# Mutating a minibinder against an endonuclease/exonuclease/phosphatase domain

The target is an endonuclease/exonuclease/phosphatase domain-containing protein from Acereae, possibly just one domain of it.

Target sequence: MKTLVWNVRGFGNTRAFQVLLRLKQKHNPDLLFLVETKTDHVHMENVRVKLGFVSTLVVDSIERNGGLCLFWSSQVDINLFSFSQYHIDIQVSSHRDLLWRFTRFLWSSGGGSTASWIDIVTST

Starting binder, 86 residues: MSIEKLEAKLPNELNKLRKKLYEAKDSKDLKKVEKKVKKFDKEVNKAMKNPPKDKKERKFFKSVLKSLLSMIKSQAARTKKAIKKQ

Co-folded model of the target and the binder:
């Protein structure tokens, strides 16, 4: 199972989408987590369709600050534990019964100087 | 239902709905799940009538609730399409 996390710092232009498309093609991730999207769920739903992910969970940005988006493929199932303006906490299982937990924090719009990451853990 | 009660309930309700959609094998199963999705939709819309007083908190809940509804409805539509192809 492969997870990509990308701090896009604004997903409002064609260049960001082209980079994302290239990352999707190169890595073919089961989970794709974007932070600082600076956009909303309507936009991200269109991106989901174009990338071929089966589902998304979006936390809209507020006044162009923050924004979280999680995409996942049909190869995994998601149990939601908690969420906030700044995080998404999920349990992931696959058709092969792999179970692991993934948590991400969104930093403030003030420059992103204090971003914190939860380690991505793959377990069986 | 209050916002606090909805927030505490959402992860479990969402996970139950998603599991039932994943397990649905025919139109009978799907119709049972669609009834539950409509109930969830009503609960969300009811909660949105009494939003948090804090501006940032209000925007956050509105955003998340819309995203959760969109996700569930999209999954239900995909499940319906898959069952029709069987």
């Amino acid at each position: 199972m492969k997870t990509l996390v990308w701090n896009v710092r604004g997903f409002g232009n064609t260049r960001a989408f082209q980079v994302l498309l290239r990352l999707k093609q190169k890595h073919n991730p089961d989970l794709l987590f974007l932070v600082e999207t600076k956009t909303d769920h309507v936009h991200m739903e269109n991106v989901r369709v174009k990338l071929g992910f089966v589902s998304t969970l979006v936390v809209d940005s507020i006044e162009r600050n923050g924004g979280l988006c999680l995409f996942w493929s049909s190869q995994v199932d998601i149990n939601l534990f908690s969420f906030s303006q700044y995080h998404i906490d999920i349990q992931v299982s696959s058709h092969r019964d792999l179970l692991w937990r993934f948590t991400r924090f969104l930093w403030s719009s003030g420059g992103g100087s204090t971003a914190s990451w939860i380690d991505i853990v793959t377990s069986t | 239902m209050s916002i606090e009660k909805l927030e505490a309930k959402l992860p479990n309700e969402l996970n139950k709905l998603r599991k039932k959609l994943y397990e649905a094998k025919d139109s009978k199963d799907l119709k049972k799940v669609e009834k539950k999705v409509k109930k969830f939709d009503k609960e969300v819309n009811k909660a949105m009538k009494n939003p948090p007083k804090d501006k940032k908190e209000r925007k956050f809940f509105k955003s998340v609730l819309k995203s959760l509804l969109s996700m569930i409805k999209s999954q239900a539509a995909r499940t319906k399409k898959a069952i029709k192809k069987q």

The site is mostly beta strands and neighboring loops. The binder's first helix lies along target residues Asp77 to Phe81, while its third runs from Val54 to Glu63 and also reaches Trp72 and Phe83 to Gln85.

All structures here are modeled, so every effect on binding is a prediction, not a measurement. Each step mutates the reference, the best design so far.

## Step 1: K66S and L68Y

Binder Lys66 grazes the target's His41, and binder Leu68 brushes its Leu57, Leu80 and Phe83. The way I see it, the pair is a predicted loss for binding, and the reference stands. No reliable pose emerges. Tyrosine may be too bulky for this hydrophobic spot, though the serine could also matter.

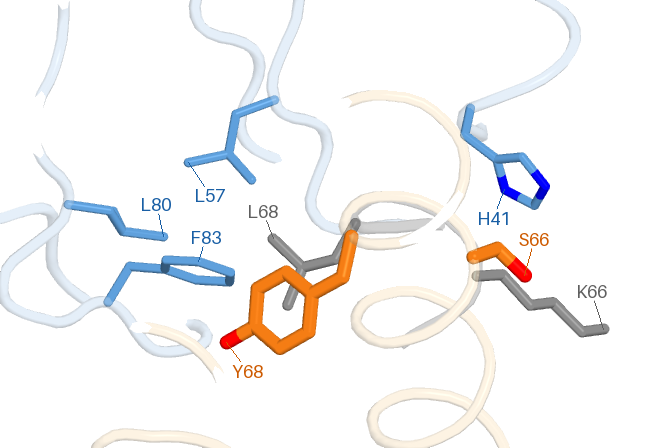
L68Y and K66S near target His41, Leu57, Leu80 and Phe83, with old side chains gray, new ones orange and target residues blue. Here and below, any dashes link polar atoms that lie close in one sampled model; only those that persist from model to model count as bonds in the text.

## Step 2: R18N and S63G

Binder Arg18 rests on the target's Trp72, forms a salt bridge with Asp77 and hydrogen-bonds to the Ile78 backbone. Binder Ser63 hydrogen-bonds to target Asp60. Predicted binding remains comparable, so neither mutation is kept. Both replacements make only glancing contact, suggesting that these polar links are dispensable here.

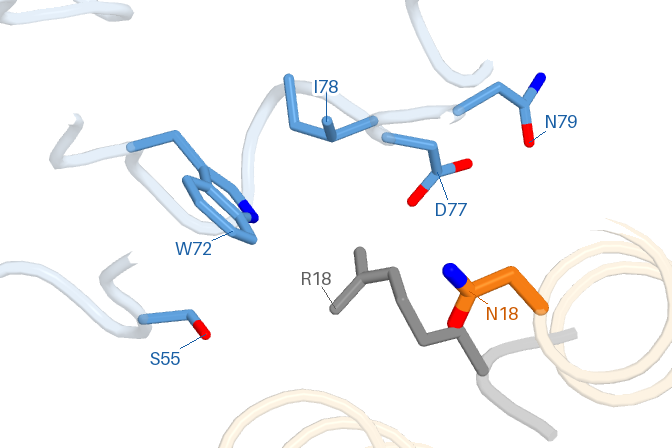
R18N beside target Trp72, Asp77 and Ile78.

## Step 3: R18L and S63Y

The same binder positions, facing target Asp77, Ile78 and Asp60, now get leucine and tyrosine. What this does, basically, is reduce predicted binding, and the pair is dropped. The model cannot place the binder with confidence. Since smaller residues were tolerated, tyrosine may crowd the Asp60 loop, or leucine may suit its polar surroundings poorly.

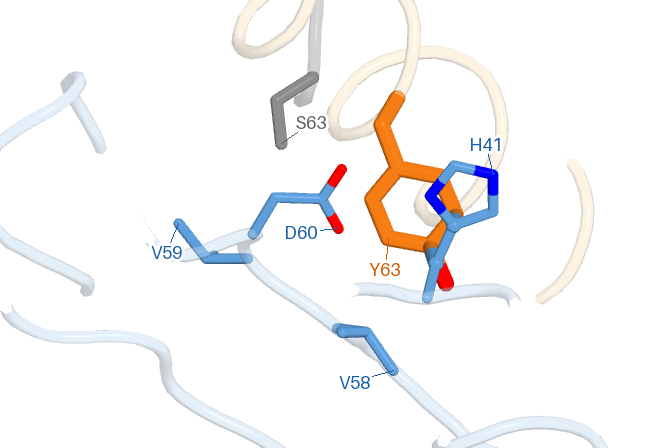
S63Y beside target His41, Val58, Val59 and Asp60.

## Step 4: E57A and F60V

Binder Glu57 has no lasting contact, while binder Phe60 sits against the target's Val59 and Phe83 to Gln85. These mutations leave the modeled hold about as it was, and the reference is unchanged. Ala57 also makes no steady contact. Val60 retains target Val59 and Gln85, which apparently suffices in this design.

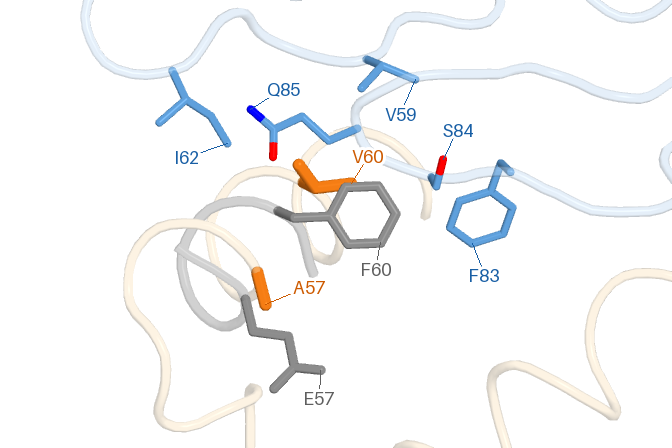
F60V and E57A near target Val59, Phe83, Ser84 and Gln85.

## Step 5: Y22K

Binder Tyr22 leans on and hydrogen-bonds to the target's His95. As I read the prediction, Y22K is a gain for binding, and it becomes the reference. Lys22 forms a salt bridge with target Asp77, a charge match that probably helps seat the first helix. Binder Glu7, Leu10 and Phe60 also pick up target Ser84, Phe83 and Leu106, respectively.

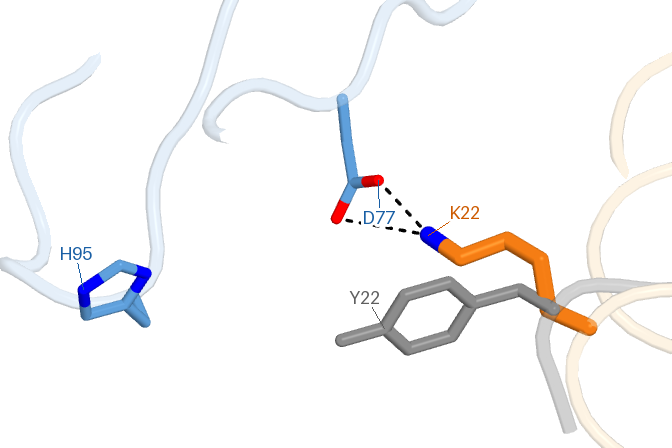
Y22K with target Asp77 and His95.

## Step 6: F61W

Binder Phe61 covers the target's Phe83, Ser84 and Gln85. With tryptophan, computed binding remains comparable, so phenylalanine stays. Trp61 keeps only Phe83 from that stretch, and nearby contacts reshuffle. A larger aromatic ring seems acceptable without adding anything.

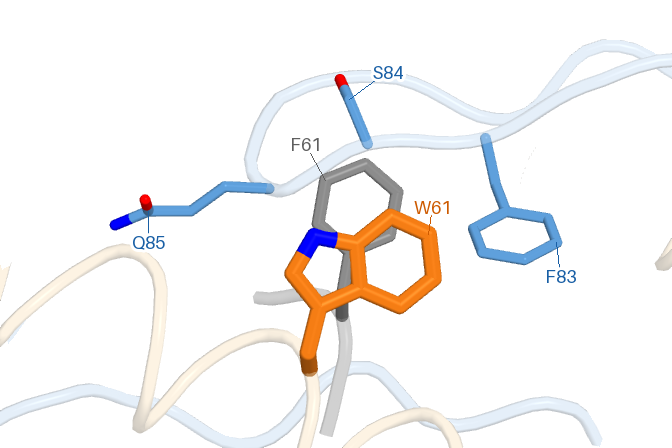
F61W against target Phe83, Ser84 and Gln85.

## Step 7: E57A and R78V

Binder Glu57 now touches target Gln85. Binder Arg78 hydrogen-bonds to the target's Val54 backbone and Ser55, despite lying near the like-charged Arg48. Basically, the pair reduces predicted binding, and it is discarded. Neither new residue holds a steady contact. Valine cannot replace arginine's reach or hydrogen bonds, a plausible cause, though it is not tested alone.

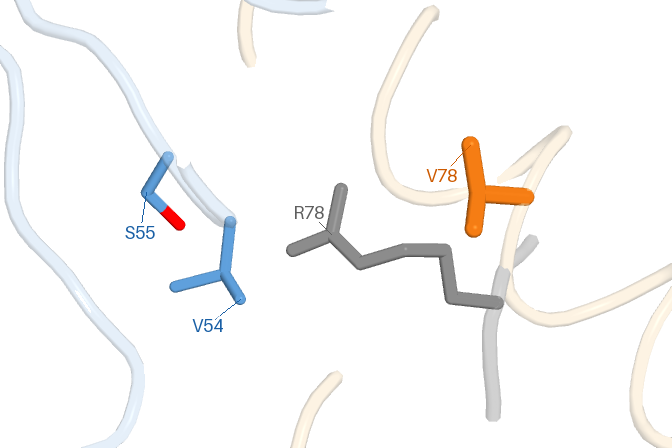
R78V opposite target Val54 and Ser55.

## Step 8: L68G

Binder Leu68 rests against the target's Leu80. L68G leaves the expected grip essentially unchanged and is not adopted. Glycine loses that contact, while binder Asn15 gains contacts with target Asn79 and Leu80. These may compensate, or the leucine may simply contribute little.

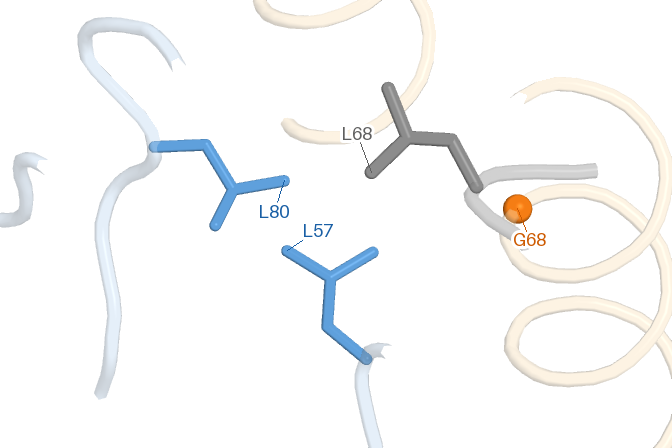
L68G near target Leu57 and Leu80.

## Step 9: R18Q and K56N

In the reference, binder Arg18 only hydrogen-bonds to the target's Ile78 backbone, and binder Lys56 lies against target Trp107. To my eye, this is a large predicted gain, and both mutations carry forward.

Gln18 preserves the backbone bond without a charge, and Asn56 settles against target Ile62. Binder Arg78 also no longer sits close to target Arg48. A better fit and less repulsion could both help, but the credit cannot be divided between the mutations.

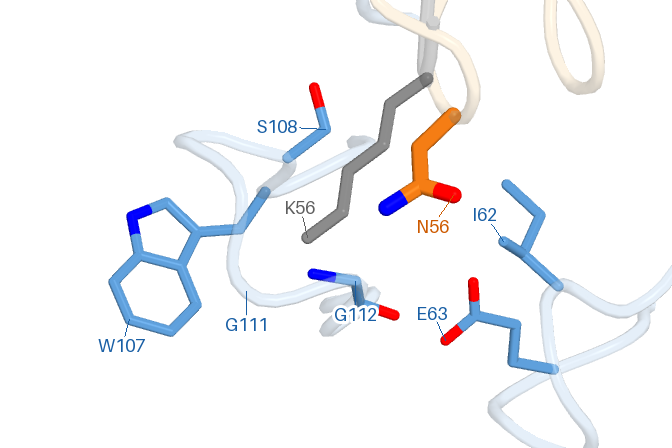
K56N among target Ile62, Glu63, Trp107 and Ser108.

## Step 10: A8V and E57A

Binder Ala8 has no regular partner, and binder Glu57 now lies against target Tyr86. Predicted binding deteriorates, so the reference holds. Val8 stays off the target, Ala57 meets target Gln85, and binder Phe61 loses target Ser84 and Gln85. Valine's weaker preference for helices might contribute, but the contacts do not identify a culprit.

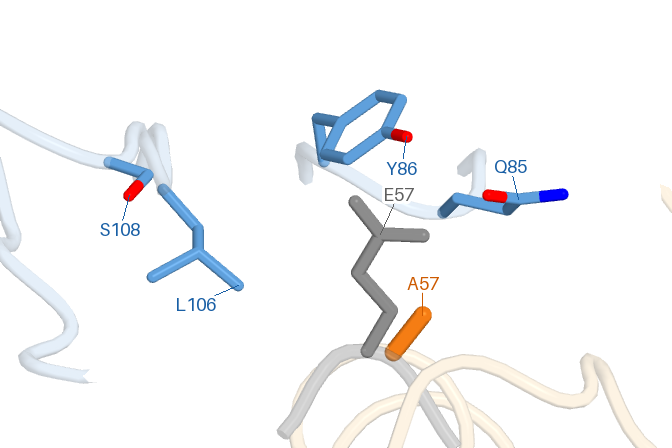
E57A near target Gln85 and Tyr86.

## Step 11: Q18K and F60V

Binder Gln18 bonds to the target's Ile78 backbone, while binder Phe60 now nestles among target Val59, Gln85, Tyr86, His87 and Leu106. The basic effect is to reduce modeled binding, and both are set aside.

The pose shifts. Lys18 keeps the backbone bond and adds a salt bridge to target Asp77, but Val60 reaches only Val59 and Gln85. Valine was tolerated in step 4, so the ring may matter more now that it contacts a wider pocket.

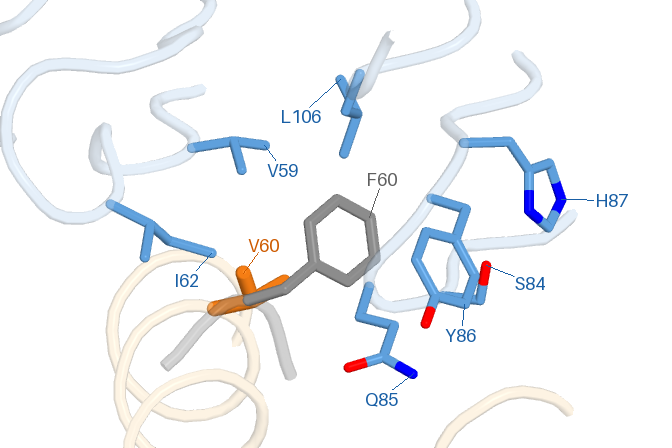
F60V amid target Val59, Gln85, Tyr86, His87 and Leu106.

## Step 12: L6V and P51L

Binder Leu6 skims the target's Phe83, and Pro51, in a binder loop, has no stable contact. The pair leaves the predicted hold far looser and is rejected. Val6 meets Phe83 and Leu51 stays clear of the target, while the first helix loses other contacts with Phe83 and Gln85. Those changes hardly explain so large a drop; perhaps proline's rigidity helps position the helices.

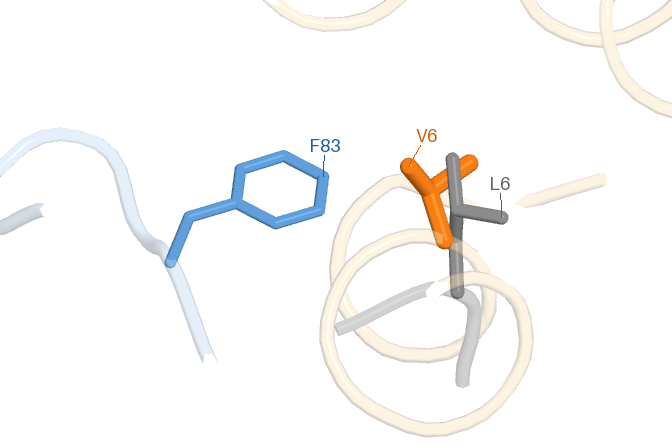
L6V next to target Phe83.

## Step 13: F60L and M71K

Binder Phe60 occupies the pocket around target Val59 and Tyr86, and binder Met71 lies against target Trp72. I read this pair as a large predicted loss, and the reference stays. There is no trustworthy pose to inspect. Losing the ring, putting a charge at a hydrophobic contact, or both could be responsible.

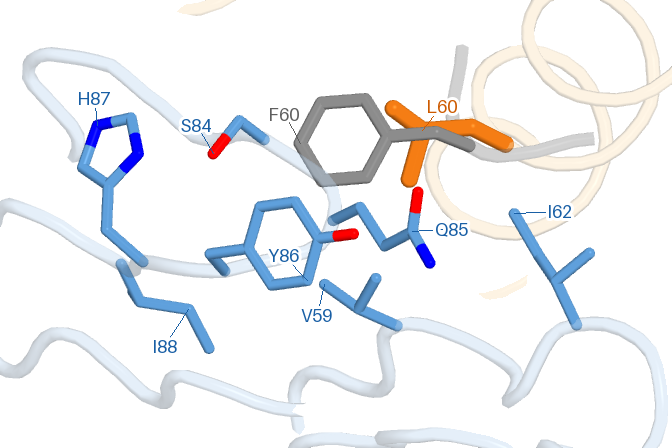
F60L among target Val59, Gln85, Tyr86, His87 and Ile88.

## Step 14: E57A and K66E

Binder Glu57 contacts target Tyr86, and binder Lys66 contacts target His41. Computed binding improves, making this the new reference. Ala57 and Glu66 keep the same partners, and binder Lys59 gains a salt bridge with target Glu63.

Glutamate may suit the histidine better, especially if that ring is partly protonated. E57A brought no gain in its earlier pairings, which hints at K66E, but neither is tested alone.

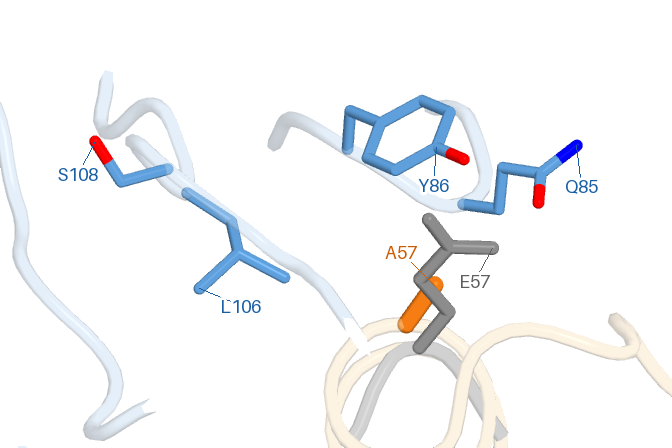
E57A beside target Gln85, Tyr86, Leu106 and Ser108.

## Step 15: L14Y and Q18K

Binder Leu14 touches the target's Leu80, and binder Gln18 bonds to its Ile78 backbone. What these mutations do, basically, is leave predicted binding where it was, so neither is retained. Tyr14 keeps Leu80, and Lys18 keeps Ile78 while adding bonds to target Asp77 and Asn79. Packing lost elsewhere may cancel any benefit.

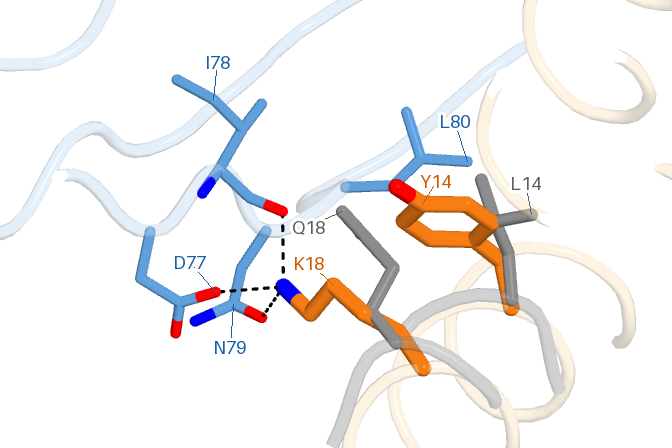
Q18K and L14Y along target Asp77, Ile78, Asn79 and Leu80.

## Step 16: F61H

Binder Phe61 lies across the target's Phe83, Ser84 and Gln85. F61H leaves the modeled grip much looser and is not kept. His61 makes no sustained contact, the pose moves, and binder Glu7 loses target Ser84 and Gln85. Since tryptophan was tolerated, histidine is probably too small or too polar here.

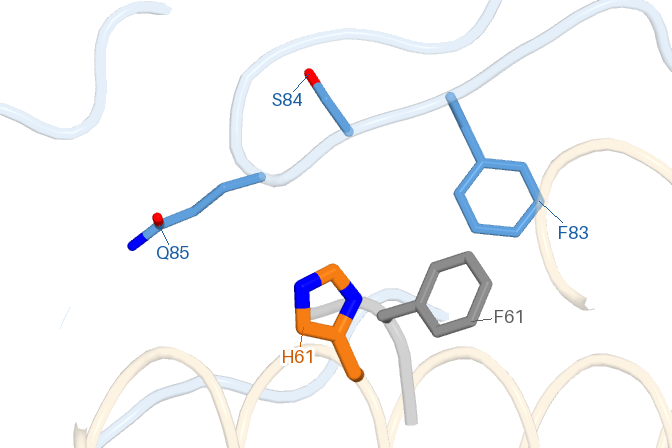
F61H by target Phe83, Ser84 and Gln85.

## The resulting design

The best design comes from step 14 and carries R18Q, Y22K, K56N, E57A and K66E. It is predicted to bind far better than the start, with a confidently modeled interface.

Final sequence: MSIEKLEAKLPNELNKLQKKLKEAKDSKDLKKVEKKVKKFDKEVNKAMKNPPKDKNARKFFKSVLESLLSMIKSQAARTKKAIKKQ

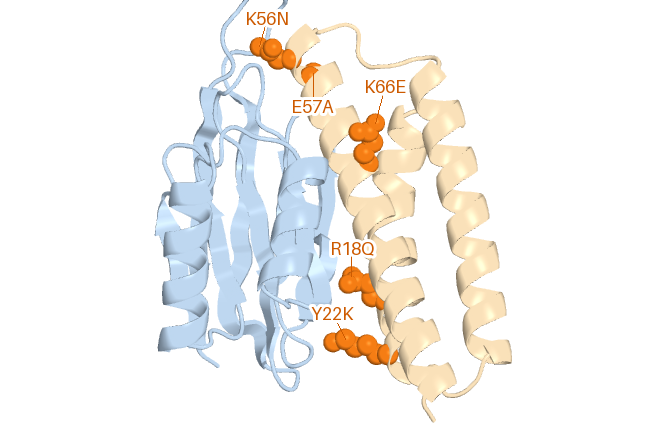
The whole final complex, with the target pale blue, the binder pale orange and side chains that differ from the start as orange spheres.

## What this target wants

The predictions favor a hydrophobic center. Binder position 61 needs a large aromatic side chain against target Phe83, which binder Leu10, Pro11, Val64 and Leu65 also contact. Phenylalanine is the safest choice at binder position 60, in the pocket by target Val59 and Tyr86, as is methionine at 71 against target Trp72.

Around that center, the models favor lysine at binder position 22 for target Asp77, and hydrogen-bond donors at 18 and 78 for the target's Ile78 and Val54 backbones. Gln18 with Asn56, and Ala57 with Glu66, are supported as pairs.

The clearest thing to avoid is histidine at binder position 61. On evidence from paired mutations only, the predictions also discourage tyrosine at 63 or 68, lysine at 71, valine at 78, and replacing Pro51. Extra salt bridges alone are no guarantee of better predicted binding.